The starting nanobody sat against a DUF5329 domain-containing protein mainly through CDR3, with help from CDR1, CDR2 and the framework. All structures and binding effects here were computed, not measured.

Target: MQKMILPALLLSVFTSAQAITPQADGEVQQLLSFVGKSQCTFIRSGSSYSAKEAQDHLSMKYGKAKDKISSSEDFINEVASKSYLTGKPYSVQCPKTSEQPAKNWLNTELKRLRGAQKS

Starting design: EVQLVESGGGLVQAGGSLRLSCAASGRTSSIDVMGWFRQAPGKERTFVARIRLSDGSTYYADSVKGRFTISRDNAKNTVYLQMNSLKPEDTAIYYCAAETDDWRLKNDVYWGQGTQVTVSS

Computed backbone of the complex, before any changes:
């Protein structure tokens, strides 16, 4: 059993302690722009916020979290979708649609962005 | 802006007790939740306990459950951490935190300066 090769490779692939890459930072910046350009209302703890207010707030949270996350998925899951202390989810309501979790809304956009980049 | 001031830290023998206080000032009406974190030497800051100010509901890290109690005095905008049965492993800087529910503020979480708790064996 060649333990020295397999454990070292597995550890390097799955650690989340690394700084965010330029590619992932670019995806986060696209997600933040998407938030700000939306026609949607953003909801936290029952209070409503404009797209610009949400963009500014999530940009601030991203700046504080950058050294603690390594991917766009980390940004969505840990920063943009929920409150820090309680994990209470944020919601978004876009014109002519029902309120949905911000996490779902942002993951859909991330998938769209990655699909568009392949073409 | 929200300001948090901790007090009550110090040196205590194992098995002893301490009570930490955290007083909030500034835009306190937007604070939804207050809590305590701690940072041991060379480690990352970790969650200890939180309380929602509207209904008093509490949540504790497993490592302190049954030994620590978080409580609030809404009239004074103050939360307390009663720490009983202290162990050397509880030695850390304890930070008060407040999370606001108003995205128009400059920060989503505000921190105190920290108070040192040292538990000797």
């Amino acid at each position: 059993m060649q333990k020295m090769i397999l454990p070292a490779l597995l550890l390097s692939v799955f650690t989340s302690a690394q700084a965010i890459t330029p590619q992932a930072d670019g995806e986060v910046q696209q997600l933040l722009s998407f938030v700000g350009k939306s026609q949607c209302t953003f909801i936290r703890s029952g209070s409503s916020y404009s797209a610009k207010e949400a963009q500014d707030h999530l940009s601030m949270k991203y700046g504080k979290a950058k050294d603690k996350i390594s991917s766009s998925e980390d940004f969505i899951n840990e920063v943009a979708s929920k409150s820090y202390l309680t994990g209470k989810p944020y919601s978004v309501q876009c014109p002519k649609t029902s309120e949905q979790p911000a996490k779902n809304w942002l993951n859909t956009e991330l998938k769209r962005l990655r699909g568009a980049q392949k073409s | 802006e929200v300001q948090l001031v901790e007090s009550g830290g110090g040196l205590v023998q194992a098995g002893g007790s301490l009570r930490l206080s955290c007083a909030a000032s500034g835009r306190t009406s937007s604070i939804d939740v207050m809590g305590w974190f701690r940072q041991a030497p060379g480690k990352e800051r970790t969650f200890v306990a939180r309380i929602r100010l509207s209904d008093g509901s509490t949540y504790y890290a497993d490592s302190v459950k049954g030994r620590f109690t978080i409580s609030r005095d809404n009239a004074k905008n103050t939360v307390y951490l009663q720490m009983n049965s202290l162990k050397p492993e509880d030695t850390a800087i304890y930070y008060c935190a407040a999370e606001t529910d108003d995205w128009r503020l400059k920060n989503d979480v505000y921190w105190g300066q920290g108070t040192q708790v040292t538990v000797s064996s």

Numbering is sequential along each chain, without antibody-specific conventions. Binder V33, F37, R50 and E99 gathered around the target's S83–T86 loop. W103 lay between the target's R44/Y49 strands and the helix carrying H57, while D108 met that helix at K61.

## Round 1: D108→E

CDR3's D108 packed against target M60 and formed a salt bridge with K61. Lengthening it to glutamate was predicted to impair binding greatly, and no reliable pose emerged. The charge was unchanged, so the extra reach may have fitted poorly in these surroundings.

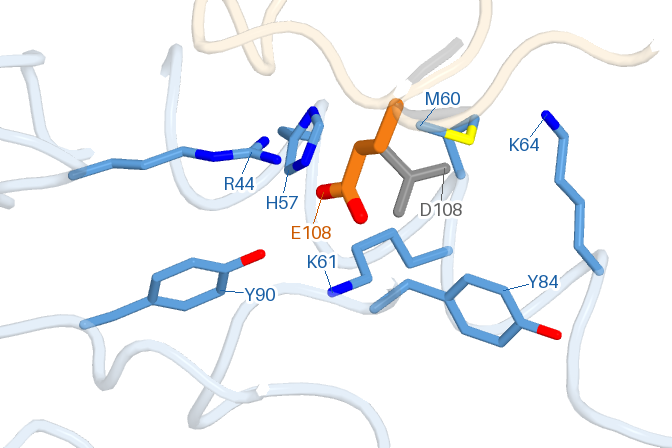
D108→E overlaid on the parent's pose near target M60 and K61, with the old side chain gray, the new one orange and target residues blue. Dashes in these pictures mark polar contacts in a single prediction; a bond that most other predictions lack is treated as absent in the text.

## Round 2: V33→I, D101→E

V33 in CDR1 rested on target L85 and T86, and the backbone of CDR3's D101 hydrogen-bonded to target Y49. The variant ranked lower, with an uncertain placement. Both edits added bulk, but either could have been responsible.

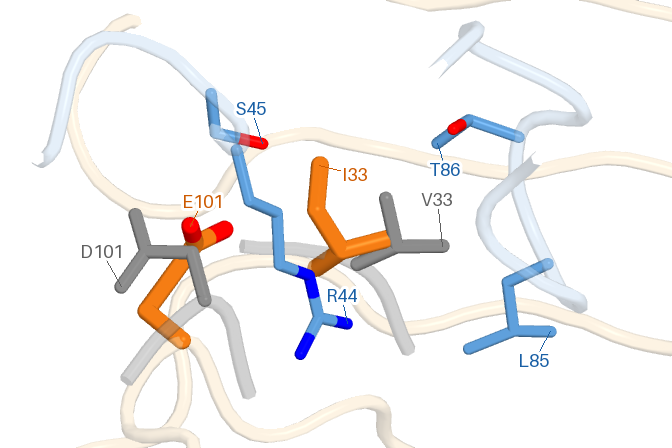
V33→I and D101→E with target R44, S45, L85 and T86.

## Round 3: W103→A

W103 in CDR3 packed against target F42, R44, Y49, A54, H57 and Y90, hydrogen-bonding to Y49 and H57 as well. Alanine ranked far lower and gave no dependable pose. This arrangement probably relied on the large indole ring.

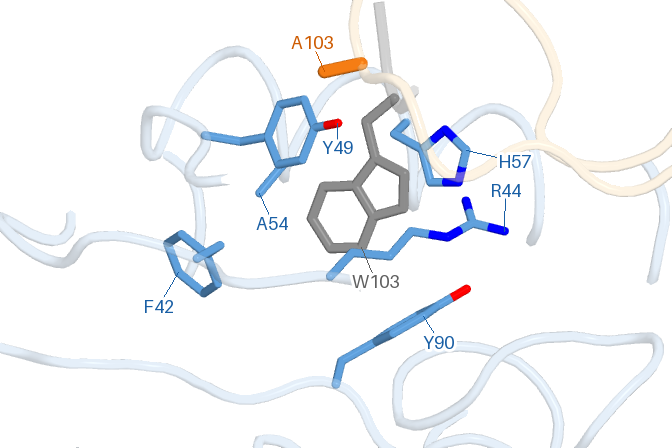
W103→A overlaid on the parent's pose among target F42, R44, Y49, H57 and Y90.

## Round 4: W103→F, N107→L

Here the same tryptophan became a smaller aromatic, and CDR3's N107, which hydrogen-bonded to target K64, became leucine. The pair was predicted to impair binding, and the pose was uncertain. Neither new side chain can hydrogen-bond, which may have mattered.

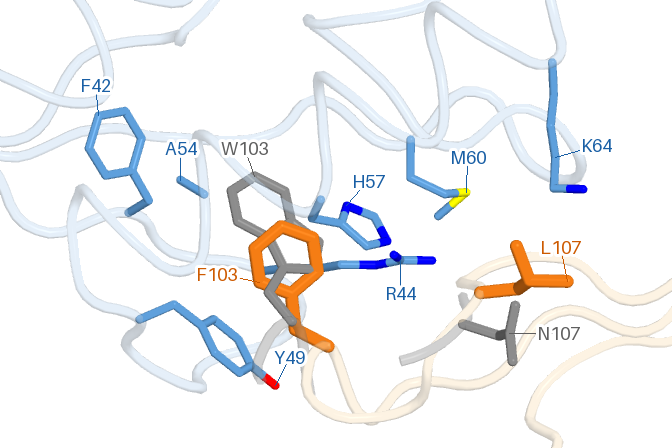
W103→F and N107→L with target Y49, H57, M60 and K64.

## Round 5: R50→Y, D108→E

R50 in CDR2 hydrogen-bonded to the backbone of target L85 and leaned on T86, while D108 paired with target K61. This variant ranked higher and became the parent.

Y50 kept the T86 packing. E108 formed salt bridges with target R44 and K61, hydrogen-bonded to Y90 and the Y84 backbone, and packed against H57 and S83. Binder E99 gained a hydrogen bond to target T86 but lost packing on S83 and Y84. Since D108→E had failed alone, Y50 apparently let the longer acid settle in, though tyrosine was never tested by itself.

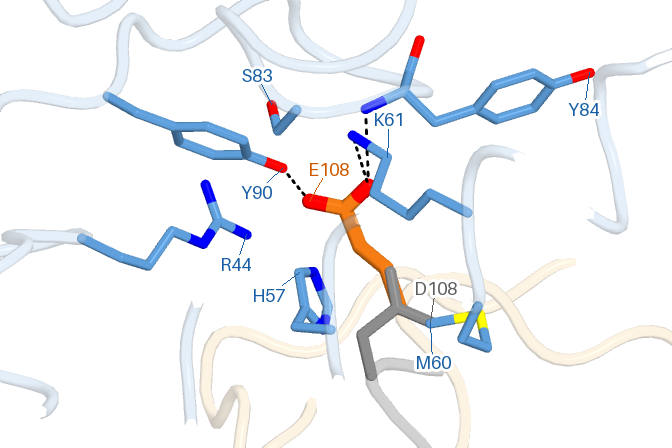
D108→E with target R44, H57, K61, Y84 and Y90.

## Round 6: E99→V, D102→K

In CDR3, E99 formed a salt bridge with target R44 and hydrogen bonds along S83–T86, whereas D102 only grazed target Y49. Predicted binding was greatly impaired, with no credible pose. Valine cannot maintain that polar network, and lysine added positive charge near an already basic surface; either could have hurt.

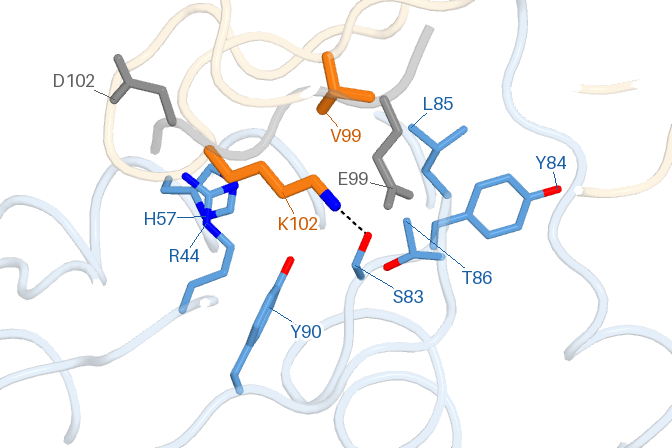
E99→V and D102→K with target R44 and S83–T86.

## Round 7: V33→T, D101→Q, W103→A

V33 now touched target T86, D101 held target Y49 through its backbone, and W103 still lay between strands and helix. Together these edits ranked far higher, and all were carried forward.

The pose shifted. T33 hydrogen-bonded to target S45 and packed on L85. Q101 lay against target R44 and Y49, hydrogen-bonding to R44 and H57, while A103 touched target D56. Binder D32, R52 and S54 also engaged target S45, although E99 lost its bonds to R44 and T86, and T100 its bond to R44.

Glutamine seems to have taken over some of tryptophan's partners, which could explain why alanine was now tolerated. No single edit can be credited.

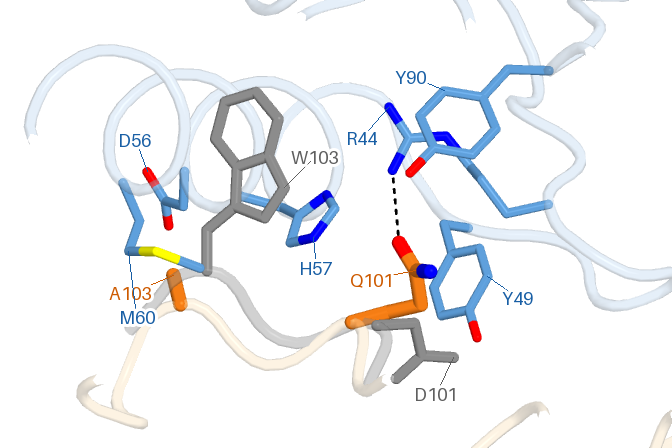
W103→A and D101→Q with target R44, Y49, D56 and H57, the old binder overlaid on the new pose.

## Round 8: L105→N

CDR3's L105 only brushed target M60. Asparagine was predicted to improve binding and joined the parent. It remained just as peripheral, though Q101 gained packing against target H57. A polar residue may suit this position or subtly adjust the loop; its own contacts don't explain the gain.

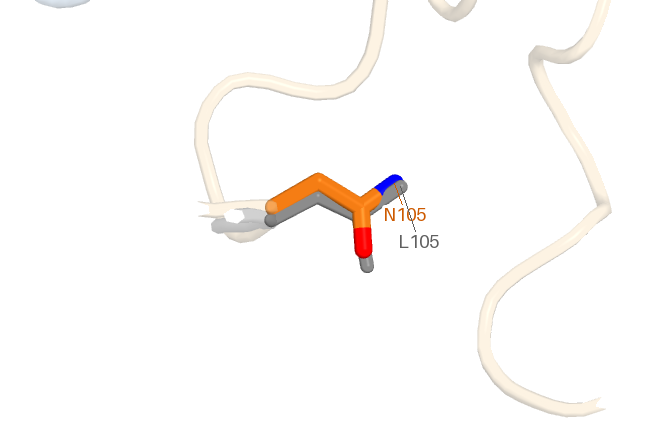
L105→N, with no target residue near enough to draw.

## Round 9: Y50→R, N107→Y, E108→D

Y50 rested on target T86, and N107 skimmed M60 and K64. E108 hydrogen-bonded to target H57 and Y90, packed on Y84 and formed a salt bridge with K61. The variant ranked far lower and had no reliable pose. It undid round 5's pairing, a plausible cause, but the bulky Y107 could also have contributed.

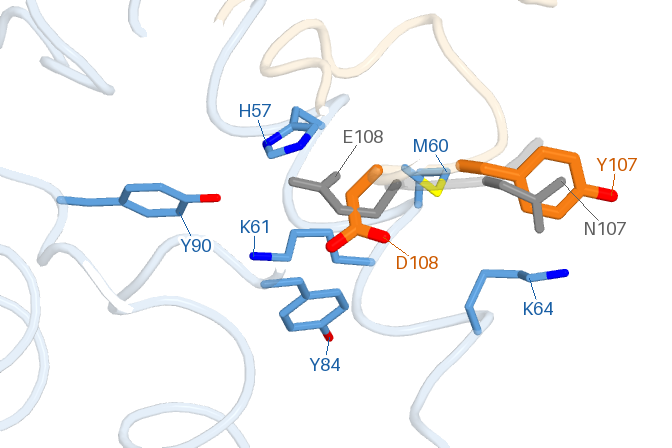
E108→D and N107→Y overlaid on the parent's pose near target H57, K61, K64 and Y90.

## Round 10: N107→L

This time N107, in marginal contact with target M60 and K64, was changed alone. Leucine was predicted to impair binding severely. The pose moved, leaving L107 faintly touching target R44 and Y49. Binder S54, E99 and E108 lost contacts with target G46, Y84 and H57, respectively. Asparagine may therefore support the loop's shape despite contributing little directly.

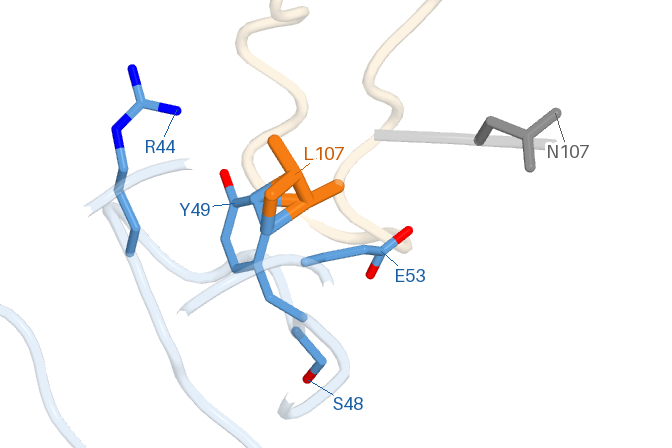
N107→L near target R44, Y49 and E53, the old binder overlaid on the new pose.

## Round 11: Y50→R, Q101→D, E108→D

These edits restored starting residues where Y50 met target T86, Q101 linked R44 with H57, and E108 reached H57, K61 and Y90. The design ranked far lower, without a trustworthy pose. The shorter aspartates may have fallen short of their partners, though the arginine's effect cannot be separated out.

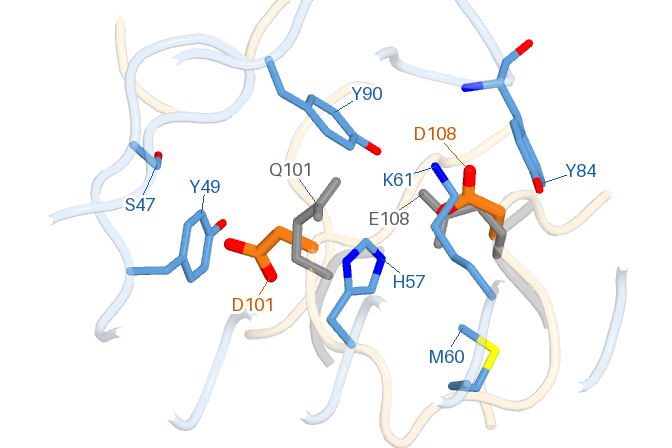
E108→D and Q101→D overlaid on the parent's pose near target Y49, H57, K61 and Y90.

## Round 12: Y50→N, S54→D

In CDR2, Y50 packed on target T86, while S54 hydrogen-bonded to the backbone of target S45 and sat against G46. A large impairment of binding was predicted, and placement was uncertain. Losing the ring or crowding the S45–G46 turn with a charged group could each account for it.

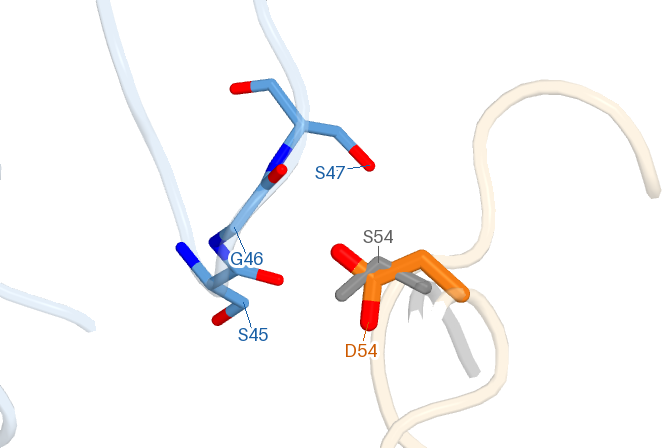
S54→D overlaid on the parent's pose beside target S45, G46 and S47.

## Round 13: Y50→N, S54→N, K106→Q

The same CDR2 contacts were altered with neutral amides, along with CDR3's K106, which grazed target M60 and K64. This also ranked far lower, with no convincing pose. Negative charge at position 54 was thus unlikely to be the whole story in round 12, and the shared Y50→N remained a suspect.

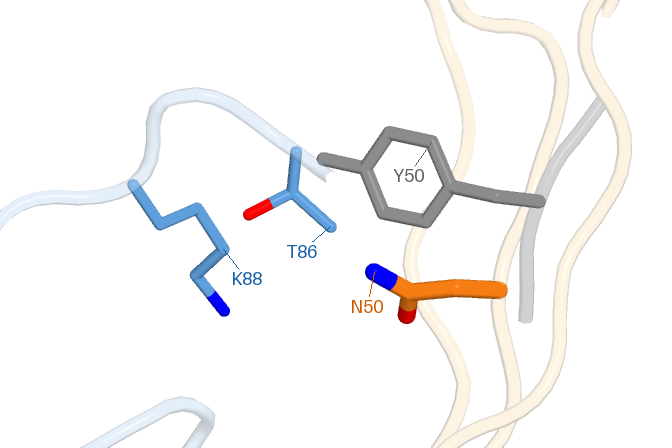
Y50→N with target T86 and K88.

## Round 14: E99→S

E99 lay along target S83, Y84 and L85, hydrogen-bonding to S83 and the backbone of the other two. Serine was predicted to impair binding greatly. In a shifted pose it kept only the L85 packing, and binder S54, A97 and E108 lost contacts with target G46, L85 and H57, respectively. Glutamate's reach and carboxylate probably anchored the wider interface.

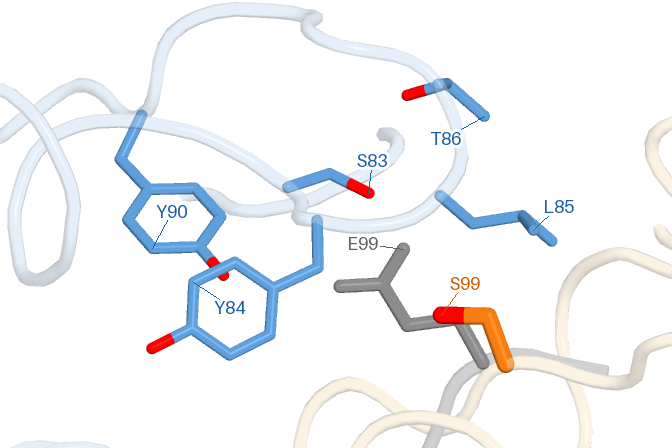
E99→S with target S83–T86 and Y90.

## Round 15: D32→E, D102→N

CDR1's D32 packed on target S45, while D102 had no lasting target contact. Though conservative, the edits ranked far lower. E32 only skimmed target R44, S45 and Y49, N102 stayed out of contact, and binder S54 lost its packing on target G46. The fit around that turn may have loosened, but neither edit was isolated.

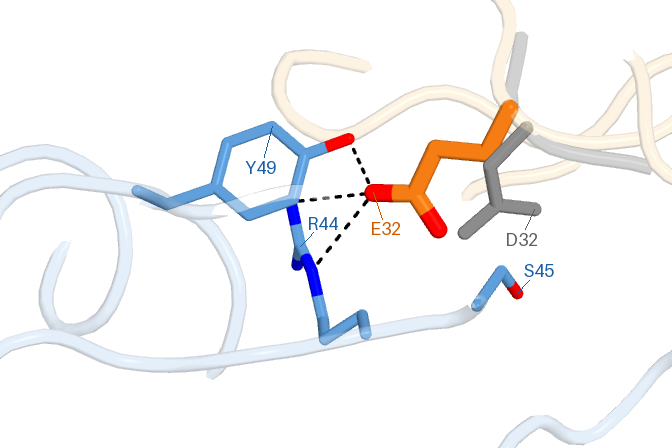
D32→E with target R44, S45 and Y49.

## Round 16: S54→G, E99→S

S54 held the target's S45–G46 turn, and E99 its S83–L85 stretch. Shrinking both was predicted to impair binding heavily and left no reliable pose. E99→S had been very damaging alone, so this said little about glycine.

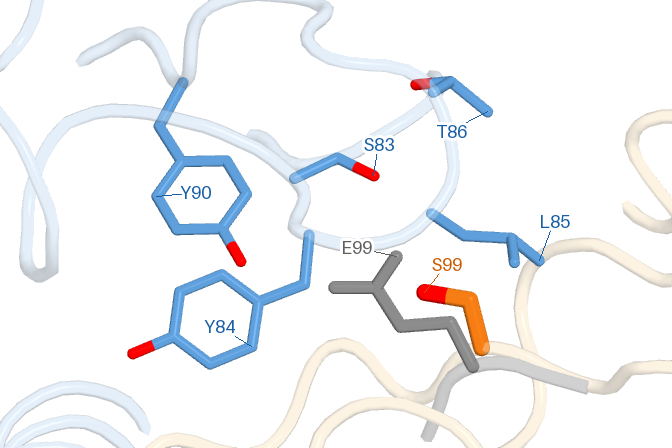
E99→S overlaid on the parent's pose beside target S83–T86.

## Round 17: E108→K

E108 paired with target K61 and hydrogen-bonded to H57 and Y90. Reversing its charge ranked far lower, and the pose was uncertain. Lysine would likely repel K61, and it cannot accept those hydrogen bonds.

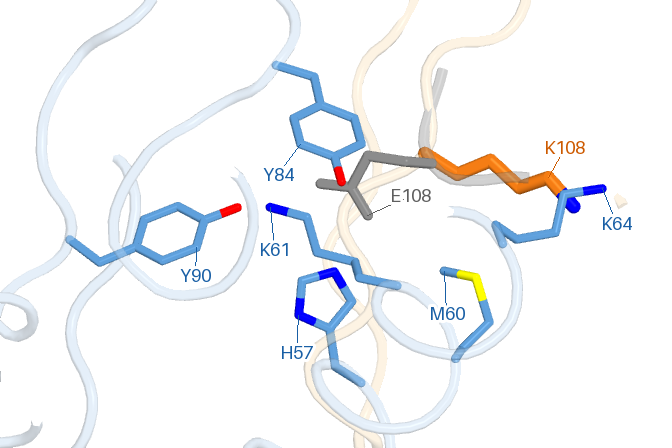
E108→K overlaid on the parent's pose near target H57, K61, K64 and Y90.

## What the predictions favor

The best design came from round 8. It ranked far higher than the start and had a confidently modelled interface, carrying V33→T, R50→Y, D101→Q, W103→A, L105→N and D108→E.

Final design: EVQLVESGGGLVQAGGSLRLSCAASGRTSSIDTMGWFRQAPGKERTFVAYIRLSDGSTYYADSVKGRFTISRDNAKNTVYLQMNSLKPEDTAIYYCAAETQDARNKNEVYWGQGTQVTVSS

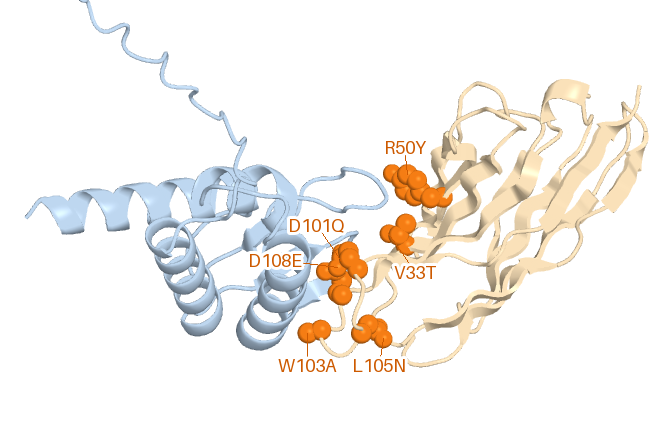
The final complex, with the target pale blue, the binder pale orange and side chains changed from the start as orange spheres.

The predictions favor glutamate at binder position 99 to hydrogen-bond along target S83–L85, and another at 108 to reach target H57, K61 and Y90. The latter worked alongside tyrosine at 50, which packed on target T86. Target L85 served as a hydrophobic hub for binder T33, F37, A97, V109 and W111.

Between target R44, Y49 and H57, the favored arrangement was a long, neutral, polar glutamine at 101, introduced together with alanine at 103 and threonine at 33. Binder D32, R52 and S54 fitted the target's S45–G46 turn, and asparagine suited the peripheral positions 105 and 107.

The predictions argue against shortening E99, placing positive charge at 108, putting leucine at 107, or removing W103 without accompanying changes. Context mattered throughout: D108→E and W103→A each ranked far lower alone, yet both belonged to the best design.